The surface this antibody Fv covered was mostly loop: a stretch at the C-terminal end of a sugar epimerase from Bacteroidota, together with a short piece of strand and a neighbouring loop. Every structure and binding outcome here came from computation, and none was measured.

The target sequence was: METPEFIKGGKHSDERGSLFFNNTFNAGHIKRIYCIENADTELIRGWTGHKIEQRWFSAVAGSFSIKLIKIDSWENPSPESEIIDYEIQSDTLDVLHMPKGYVSAIQAKTRGAKLLVMVDHALGEVNDDYRFPIDYFKRIS

The starting Fv was: VH: QITLKESGPTLVKPTQTLTLTCTVSGFSLTRYSVNWIRQPPGKALEWLGVIYDIGIKYYNAAFMSRLTITKDNSKNQVVLTMNNMDPVDTATYYCARLLNYDSAWGFGYWGQGTLVTVSS VL: DIQMTQSPSSLSASVGDRVTITCKASQDIKKFLAWYQQKPGKAPKLLIYDASNRNTGVPDRFSGSGYGTDFTFTISSLQPEDIATYFCQQDYLFPYTFGQGTKLEIK

Backbone model:
Amino acid sequence: METPEFIKGGKHSDERGSLFFNNTFNAGHIKRIYCIENADTELIRGWTGHKIEQRWFSAVAGSFSIKLIKIDSWENPSPESEIIDYEIQSDTLDVLHMPKGYVSAIQAKTRGAKLLVMVDHALGEVNDDYRFPIDYFKRIS
Amino acid sequence: QITLKESGPTLVKPTQTLTLTCTVSGFSLTRYSVNWIRQPPGKALEWLGVIYDIGIKYYNAAFMSRLTITKDNSKNQVVLTMNNMDPVDTATYYCARLLNYDSAWGFGYWGQGTLVTVSS
Amino acid sequence: DIQMTQSPSSLSASVGDRVTITCKASQDIKKFLAWYQQKPGKAPKLLIYDASNRNTGVPDRFSGSGYGTDFTFTISSLQPEDIATYFCQQDYLFPYTFGQGTKLEIK
């Protein structure tokens, strides 16, 4: 069973500016990308997840809190499920892997933060979006 | 003005099914969840369950075998059905809404409650 | 289920007194606790949410504090209209659970 993985990236700077990189991350399976900018630092996007699709997150500006829950039953998930908490910052090009079978709650920790989301399925390839109310699991805000 | 109002029978015999209707006004069932909560005379409140704007439900395990919550968004109605009533189920039944939409800011809005007596 | 234990179960005090009621959760519930007032024959009224935030229209004499498992509700100067039962409720995790209540009377 695959679990979330935090893939540490890097940064190189010189007189031309900065190069942010992640040479450990293999992007060969990515079929779609999009970017999230929350309206403010209080907004939480969640709980959302996928049975089939995977997600990879990278903060390209500012920082985010990303909380993950492994779903034990998609029809009646346990409200007391463990919450795995990550913070992802843009000082280096770090990548957080969310395997299939998880839901996420995403909150910007800095104003104007931007989160790049990478997906291993094309838009419309599967009908695989699942949502639960933010107060269904242990409260987080 | 936000209101909730419970309606249904006030007397039910043991083993019968209770059906209560919560009629809401001033907010949409497509945007807010509604909770059912009861209070036995002289005792603590008991949370029964919730139905969410998107139709997801969650029931207190103590009642889930005999509890059903449904709704009709167009009629502004949420319906509680509880099978196999027993005298210990005598209580005032409330429907309630959270103070803010989709967050647990406490129950800011309550119906007036309806006393349901279960006796032979 | 998370048990909510209030103390005391009843309390008698004079107008103008400072009244303190405590609520203990059987596990860490962070700040996710509410306080209610209930008068006989009436629905509960939300006074405090998230441990310390007063609901709109609630007088300043009502306050709450706490985090984790130990929570306190205070009436800074008791008024005659404050005769009621007061109870806490956690909204951290389903099922939501309520304290047994503290009946407050005026001497």

We number each chain sequentially, without an antibody scheme. Binder residues carry VH or VL, and the rest belong to the target. At the start, CDR-H2 lay against the target from F132 to Y136, while VL gathered around K138 and R139 and reached across to P79 and E80. Each trial made one swap in the best design so far, which we call the baseline.

## Trial 1: VH position 52

VH Y52->R replaced a CDR-H2 tyrosine that rested on P133, D135 and Y136. The predicted outcome for engagement of the target was a large loss. The variant could not be placed with confidence; perhaps a flexible, charged chain was a poor substitute for a flat ring against proline and tyrosine.

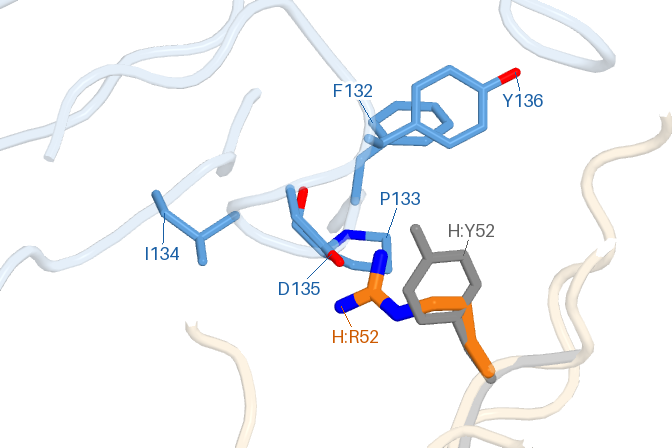
VH Y52->R overlaid on the earlier pose near P133, D135 and Y136, with the old side chain gray, the new one orange and target residues blue. These views use one predicted model apiece and draw its polar contacts as dashes; a bond that most other predictions lack is treated as absent in the text.

## Trial 2: VL position 92

VL Y92->L changed a CDR-L3 residue that leaned on K138 and hydrogen bonded to R139, backbone to backbone. The swap made for a far worse predicted binder. No reliable pose emerged, but leucine has the same backbone groups, so the missing ring was the likelier cause.

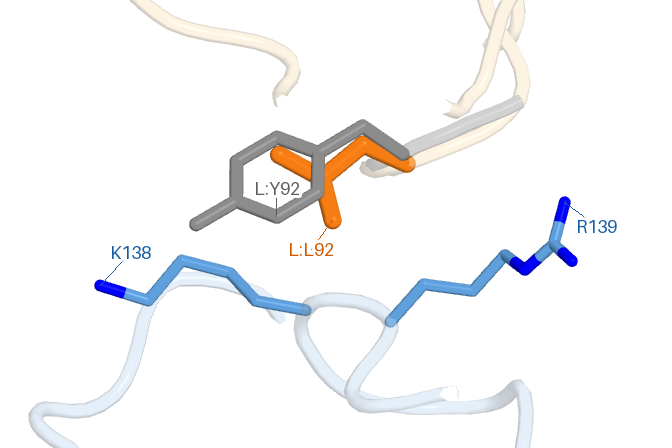
VL Y92->L overlaid on the earlier pose, beside K138 and R139.

## Trial 3: VL position 32

VL F32->W enlarged a CDR-L1 ring that lay against R139 and S141. In the modelling, this variant performed far worse than the baseline. Its placement was uncertain, so we can only suspect that the indole needed more room than was available.

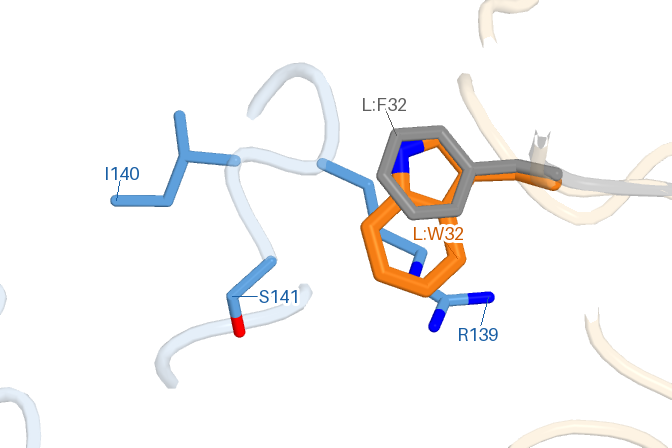
VL F32->W overlaid on the earlier pose, with R139, I140 and S141.

## Trial 4: VL position 93

VL L93->V shortened a CDR-L3 side chain in contact with E80 and K138. The variant was expected to bind far more weakly than the baseline. There was no dependable pose to inspect, though valine, branching close to the backbone, may have failed to span the two target loops.

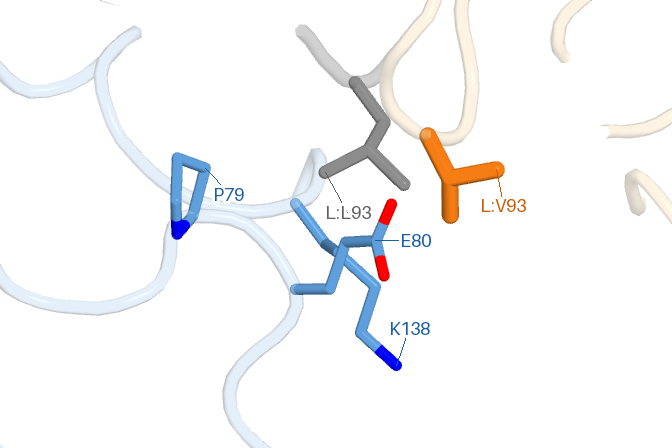
VL L93->V near P79, E80 and K138.

## Trial 5: VH position 58

VH Y58->F removed the hydroxyl from a CDR-H2 ring touching P79 and Y136. The computed result was a large loss of engagement. Phenylalanine kept P79 but lost Y136, and in CDR-H3, VH A104 gave up its packing and backbone hydrogen bond with R139 as VH W105 moved against that arginine. The hydroxyl may have helped seat the ring, although it had no hydrogen bond to the target.

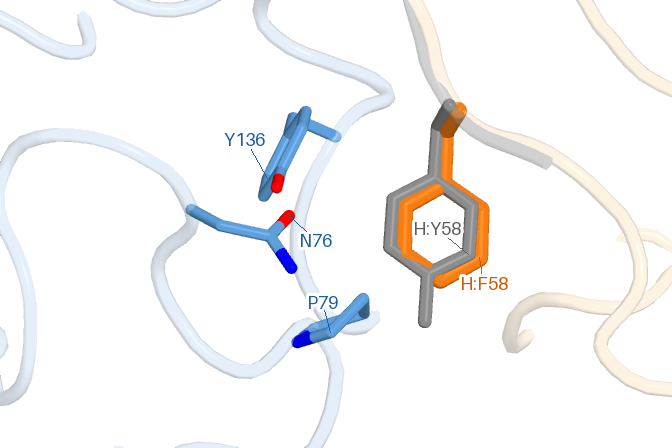
VH Y58->F with N76, P79 and Y136.

## Trial 6: VH position 52

With the starting design still the baseline, VH Y52->W put a larger ring where tyrosine met P133, D135 and Y136. This made for a better predicted binder, and it became the baseline.

Tryptophan kept those neighbours and added a hydrogen bond to D135. Elsewhere, VH W105 settled against D135 and R139, while VH A104 let go of R139 and VH I56 left F132. The indole probably suited this spot by offering both a broad face for the target's rings and an NH donor for its aspartate.

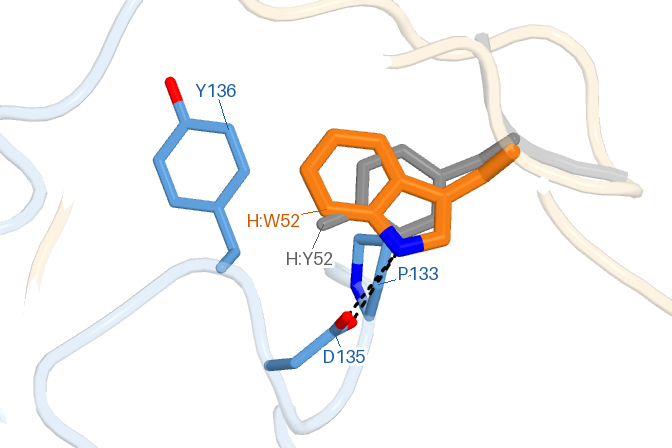
VH Y52->W against P133, D135 and Y136.

## Trial 7: VL position 93

VL L93->H put a polar ring in place of the leucine, which now touched P79 as well as E80 and K138. The variant was predicted to perform far worse than the baseline. It yielded no trustworthy pose. Histidine may have matched the proline and the carbon stems of those charged residues less well than leucine did.

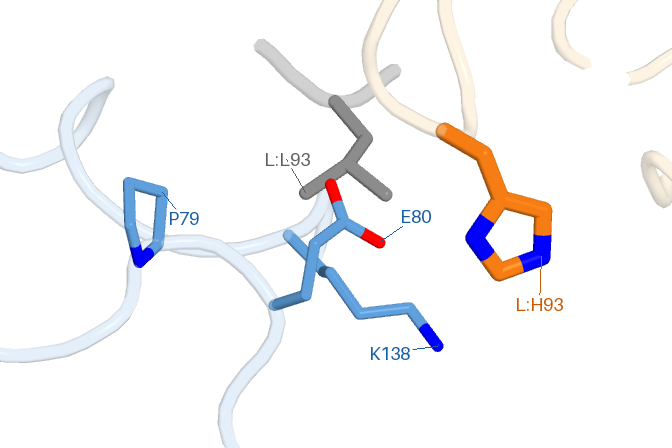
VL L93->H beside P79, E80 and K138.

## Trial 8: VH position 52

VH W52->F exchanged the indole that covered P133, D135 and Y136 for a phenyl ring. Binding was expected to be weaker than the baseline's. Phenylalanine touched the same residues, and VH I54 picked up P133, but the hydrogen bond to D135 was gone. That loss, along with the smaller face, plausibly accounted for the drop.

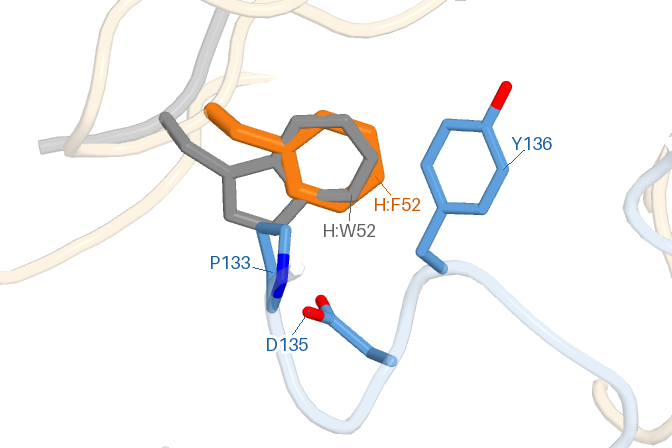
VH W52->F with P133, D135 and Y136.

## Trial 9: VL position 93

VL L93->Y brought an aromatic side chain to the leucine's place among P79, E80 and K138. The modelled outcome was a large loss. Tyrosine still reached E80 and K138 but no longer met P79, suggesting that leucine's shape mattered more here than bulk.

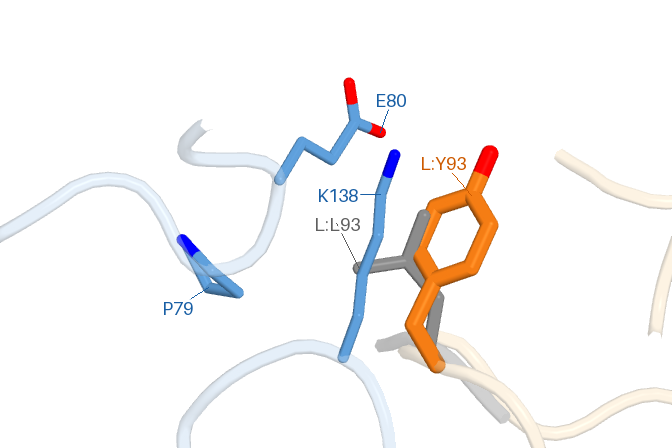
VL L93->Y among P79, E80 and K138.

## Trial 10: VH position 102

VH D102->N removed the charge from a CDR-H3 residue that had no consistent contact with the target. The swap made for a better binder in the prediction, and it was carried forward with VH W52. Asparagine just grazed E42, and VH I56 regained F132. So faint a touch explained little by itself, but removing a negative charge near the glutamate may have eased repulsion.

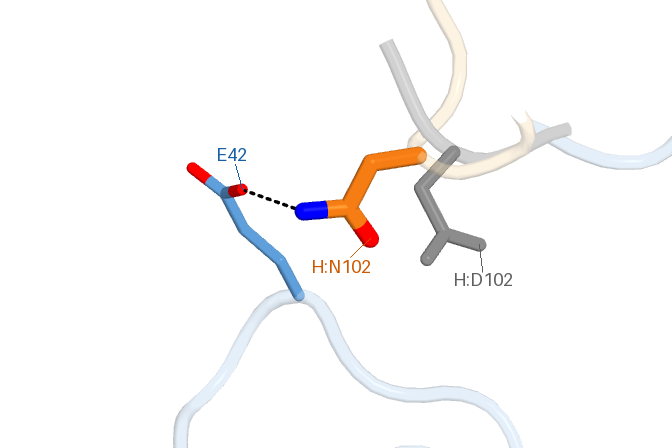
VH D102->N near E42.

## Trial 11: VL position 92

VL Y92->I replaced a ring that by now lay along both K138 and R139, with its backbone hydrogen bonded to the latter. The variant's computed performance was far below the baseline's. The backbone bond survived, but packing against both residues disappeared. Their long side chains apparently needed a broader surface than isoleucine offered.

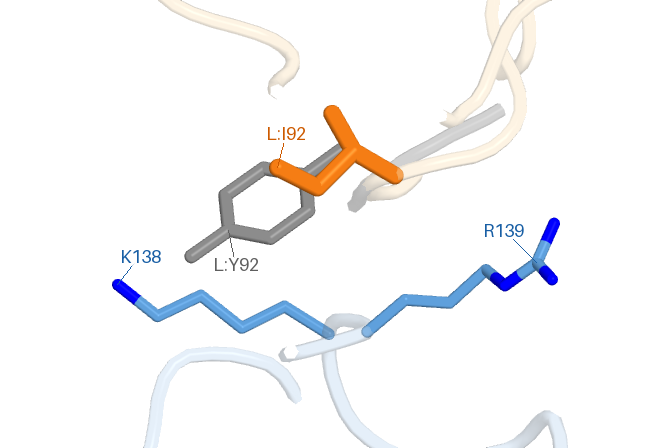
VL Y92->I next to K138 and R139.

## Trial 12: VH position 56

VH I56->E introduced a charge where a CDR-H2 isoleucine sat against F132 and Y136. The variant was expected to show far weaker binding than the baseline. Its position on the target was unresolved, but shielding a carboxylate from water against aromatic rings would likely have been costly.

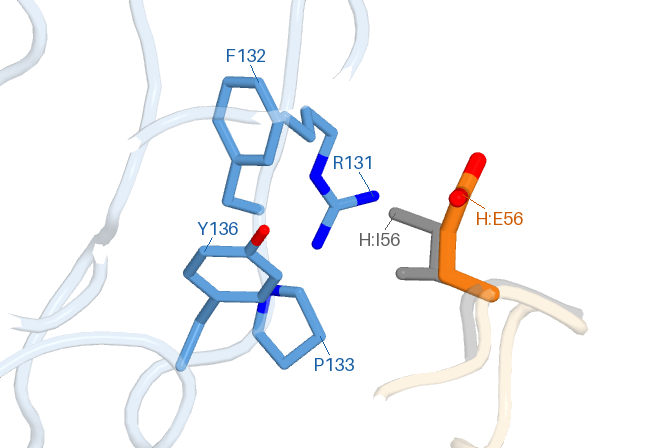
VH I56->E overlaid on the earlier pose, with R131, F132, P133 and Y136.

## Trial 13: VH position 102

VH N102->V made the residue that brushed E42 nonpolar. The predicted effect on engagement was a loss. Valine had no lasting target contact. Since it was neutral too, charge removal was probably only part of asparagine's advantage; the polar amide or its backbone preferences may also have helped.

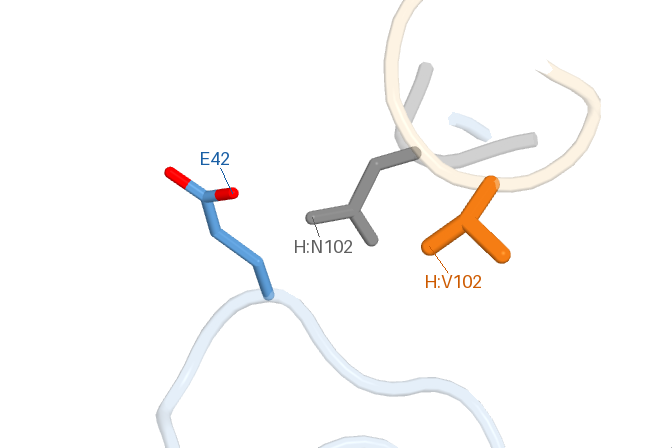
VH N102->V with E42.

## Trial 14: VH position 98

VH L98->N placed an amide at a CDR-H3 position that only skimmed D135. This made for a better modelled binder, and the swap joined the baseline.

Asparagine's contact with D135 was just as marginal. Around it, VH W105 withdrew from D135 and R139, while VH A104 and VL D91 came to rest against R139. The direct contact did not explain the gain, which may have come from the loop settling differently around the arginine.

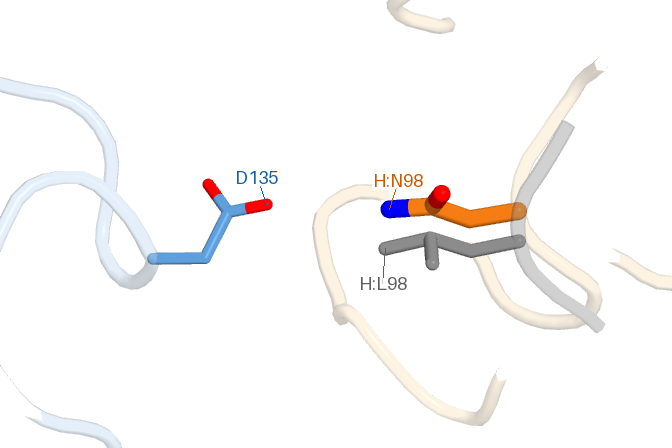
VH L98->N near D135.

## Trial 15: VL position 92

VL Y92->L returned on the updated baseline, where tyrosine still lined K138 and R139. The variant was predicted to perform worse than that baseline. Leucine held the backbone hydrogen bond to R139 but, like isoleucine, lost the packing on both residues, which again pointed to the value of the ring.

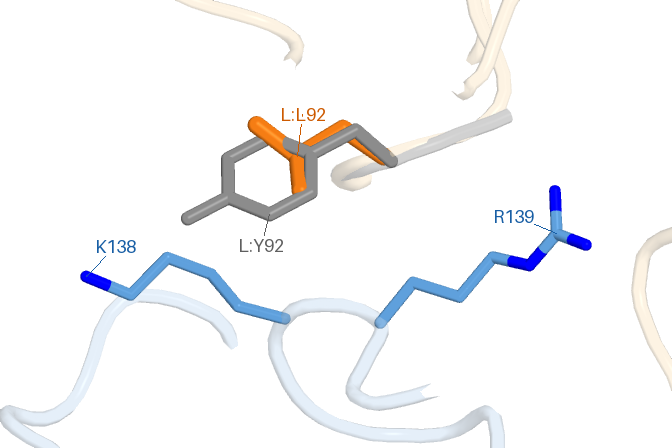
VL Y92->L alongside K138 and R139.

## Trial 16: VH position 52

VH W52->N substituted a small amide for the indole that covered P133, D135 and Y136 and hydrogen bonded to the aspartate. Expected binding was far weaker than the baseline's.

Asparagine retained only a hydrogen bond to D135. VH I56 lost F132 and Y136, VH Y58 left P79 to touch and hydrogen bond with D135, and VH N102 met I134. Polar contacts seemingly could not replace the ring, which may also have kept the rest of CDR-H2 seated.

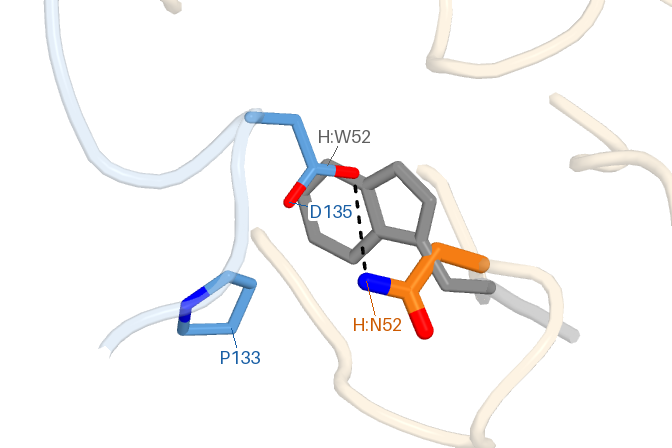
VH W52->N near P133 and D135, with the earlier binder overlaid on the new pose.

## Trial 17: VL position 94

VL F94->Y added a hydroxyl to a CDR-L3 ring resting on P79 and Y136. The computed outcome was a loss of engagement. The ring kept both partners. VH D53 gained a salt bridge to R131, VH I54 touched that same arginine, and the backbone of VH A104 hydrogen bonded to D135, but VH W52 lost its own bond to D135. Accommodating the hydroxyl may have shifted the interface at a cost that the new contacts did not repay.

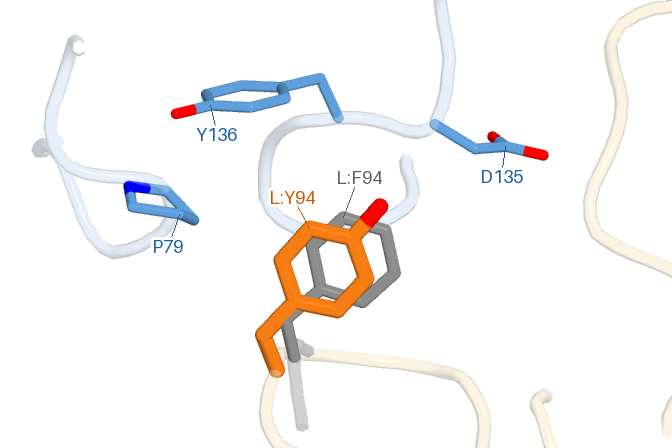
VL F94->Y with P79, D135 and Y136.

## What the target asked of a binder

The best design overall came from trial 14. It carried VH Y52->W, VH D102->N and VH L98->N, had a confidently modelled interface, and was predicted to bind far better than the start.

Its sequence was: VH: QITLKESGPTLVKPTQTLTLTCTVSGFSLTRYSVNWIRQPPGKALEWLGVIWDIGIKYYNAAFMSRLTITKDNSKNQVVLTMNNMDPVDTATYYCARNLNYNSAWGFGYWGQGTLVTVSS VL: DIQMTQSPSSLSASVGDRVTITCKASQDIKKFLAWYQQKPGKAPKLLIYDASNRNTGVPDRFSGSGYGTDFTFTISSLQPEDIATYFCQQDYLFPYTFGQGTKLEIK

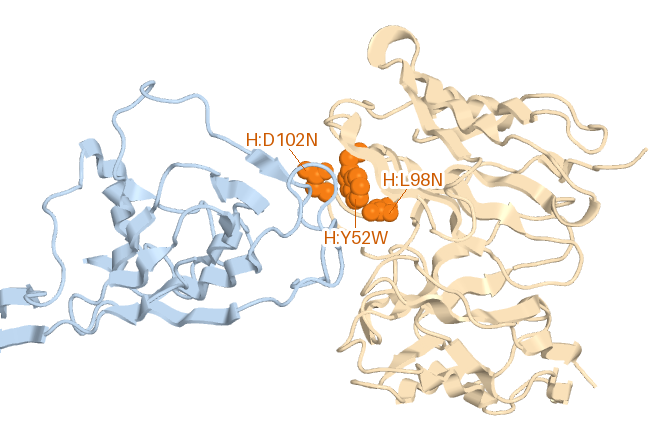
The whole final complex, with the target pale blue, the binder pale orange and side chains that differ from the start as orange spheres.

On the VH side, the predictions favored a broad ring with a hydrogen bond donor, VH W52, over P133, D135 and Y136. They favored hydrophobic VH I56 beside F132, and VH Y58, hydroxyl included, against P79 and Y136. At the margins they preferred neutral, polar asparagines, VH N98 and VH N102, near the acidic D135 and E42.

On the VL side, they favored aromatic VL Y92 along K138 and R139, the shape of VL L93 between the two loops, and plain phenyl rings at VL F32 and VL F94. VL D50 and VL D91 formed salt bridges with R139, although no swap tested them.

The changes to avoid, by these predictions, were putting charge into the CDR-H2 packing surface, trading contact rings for aliphatic or small polar side chains, enlarging the VL phenylalanines, and shortening VL L93 or replacing it with a ring.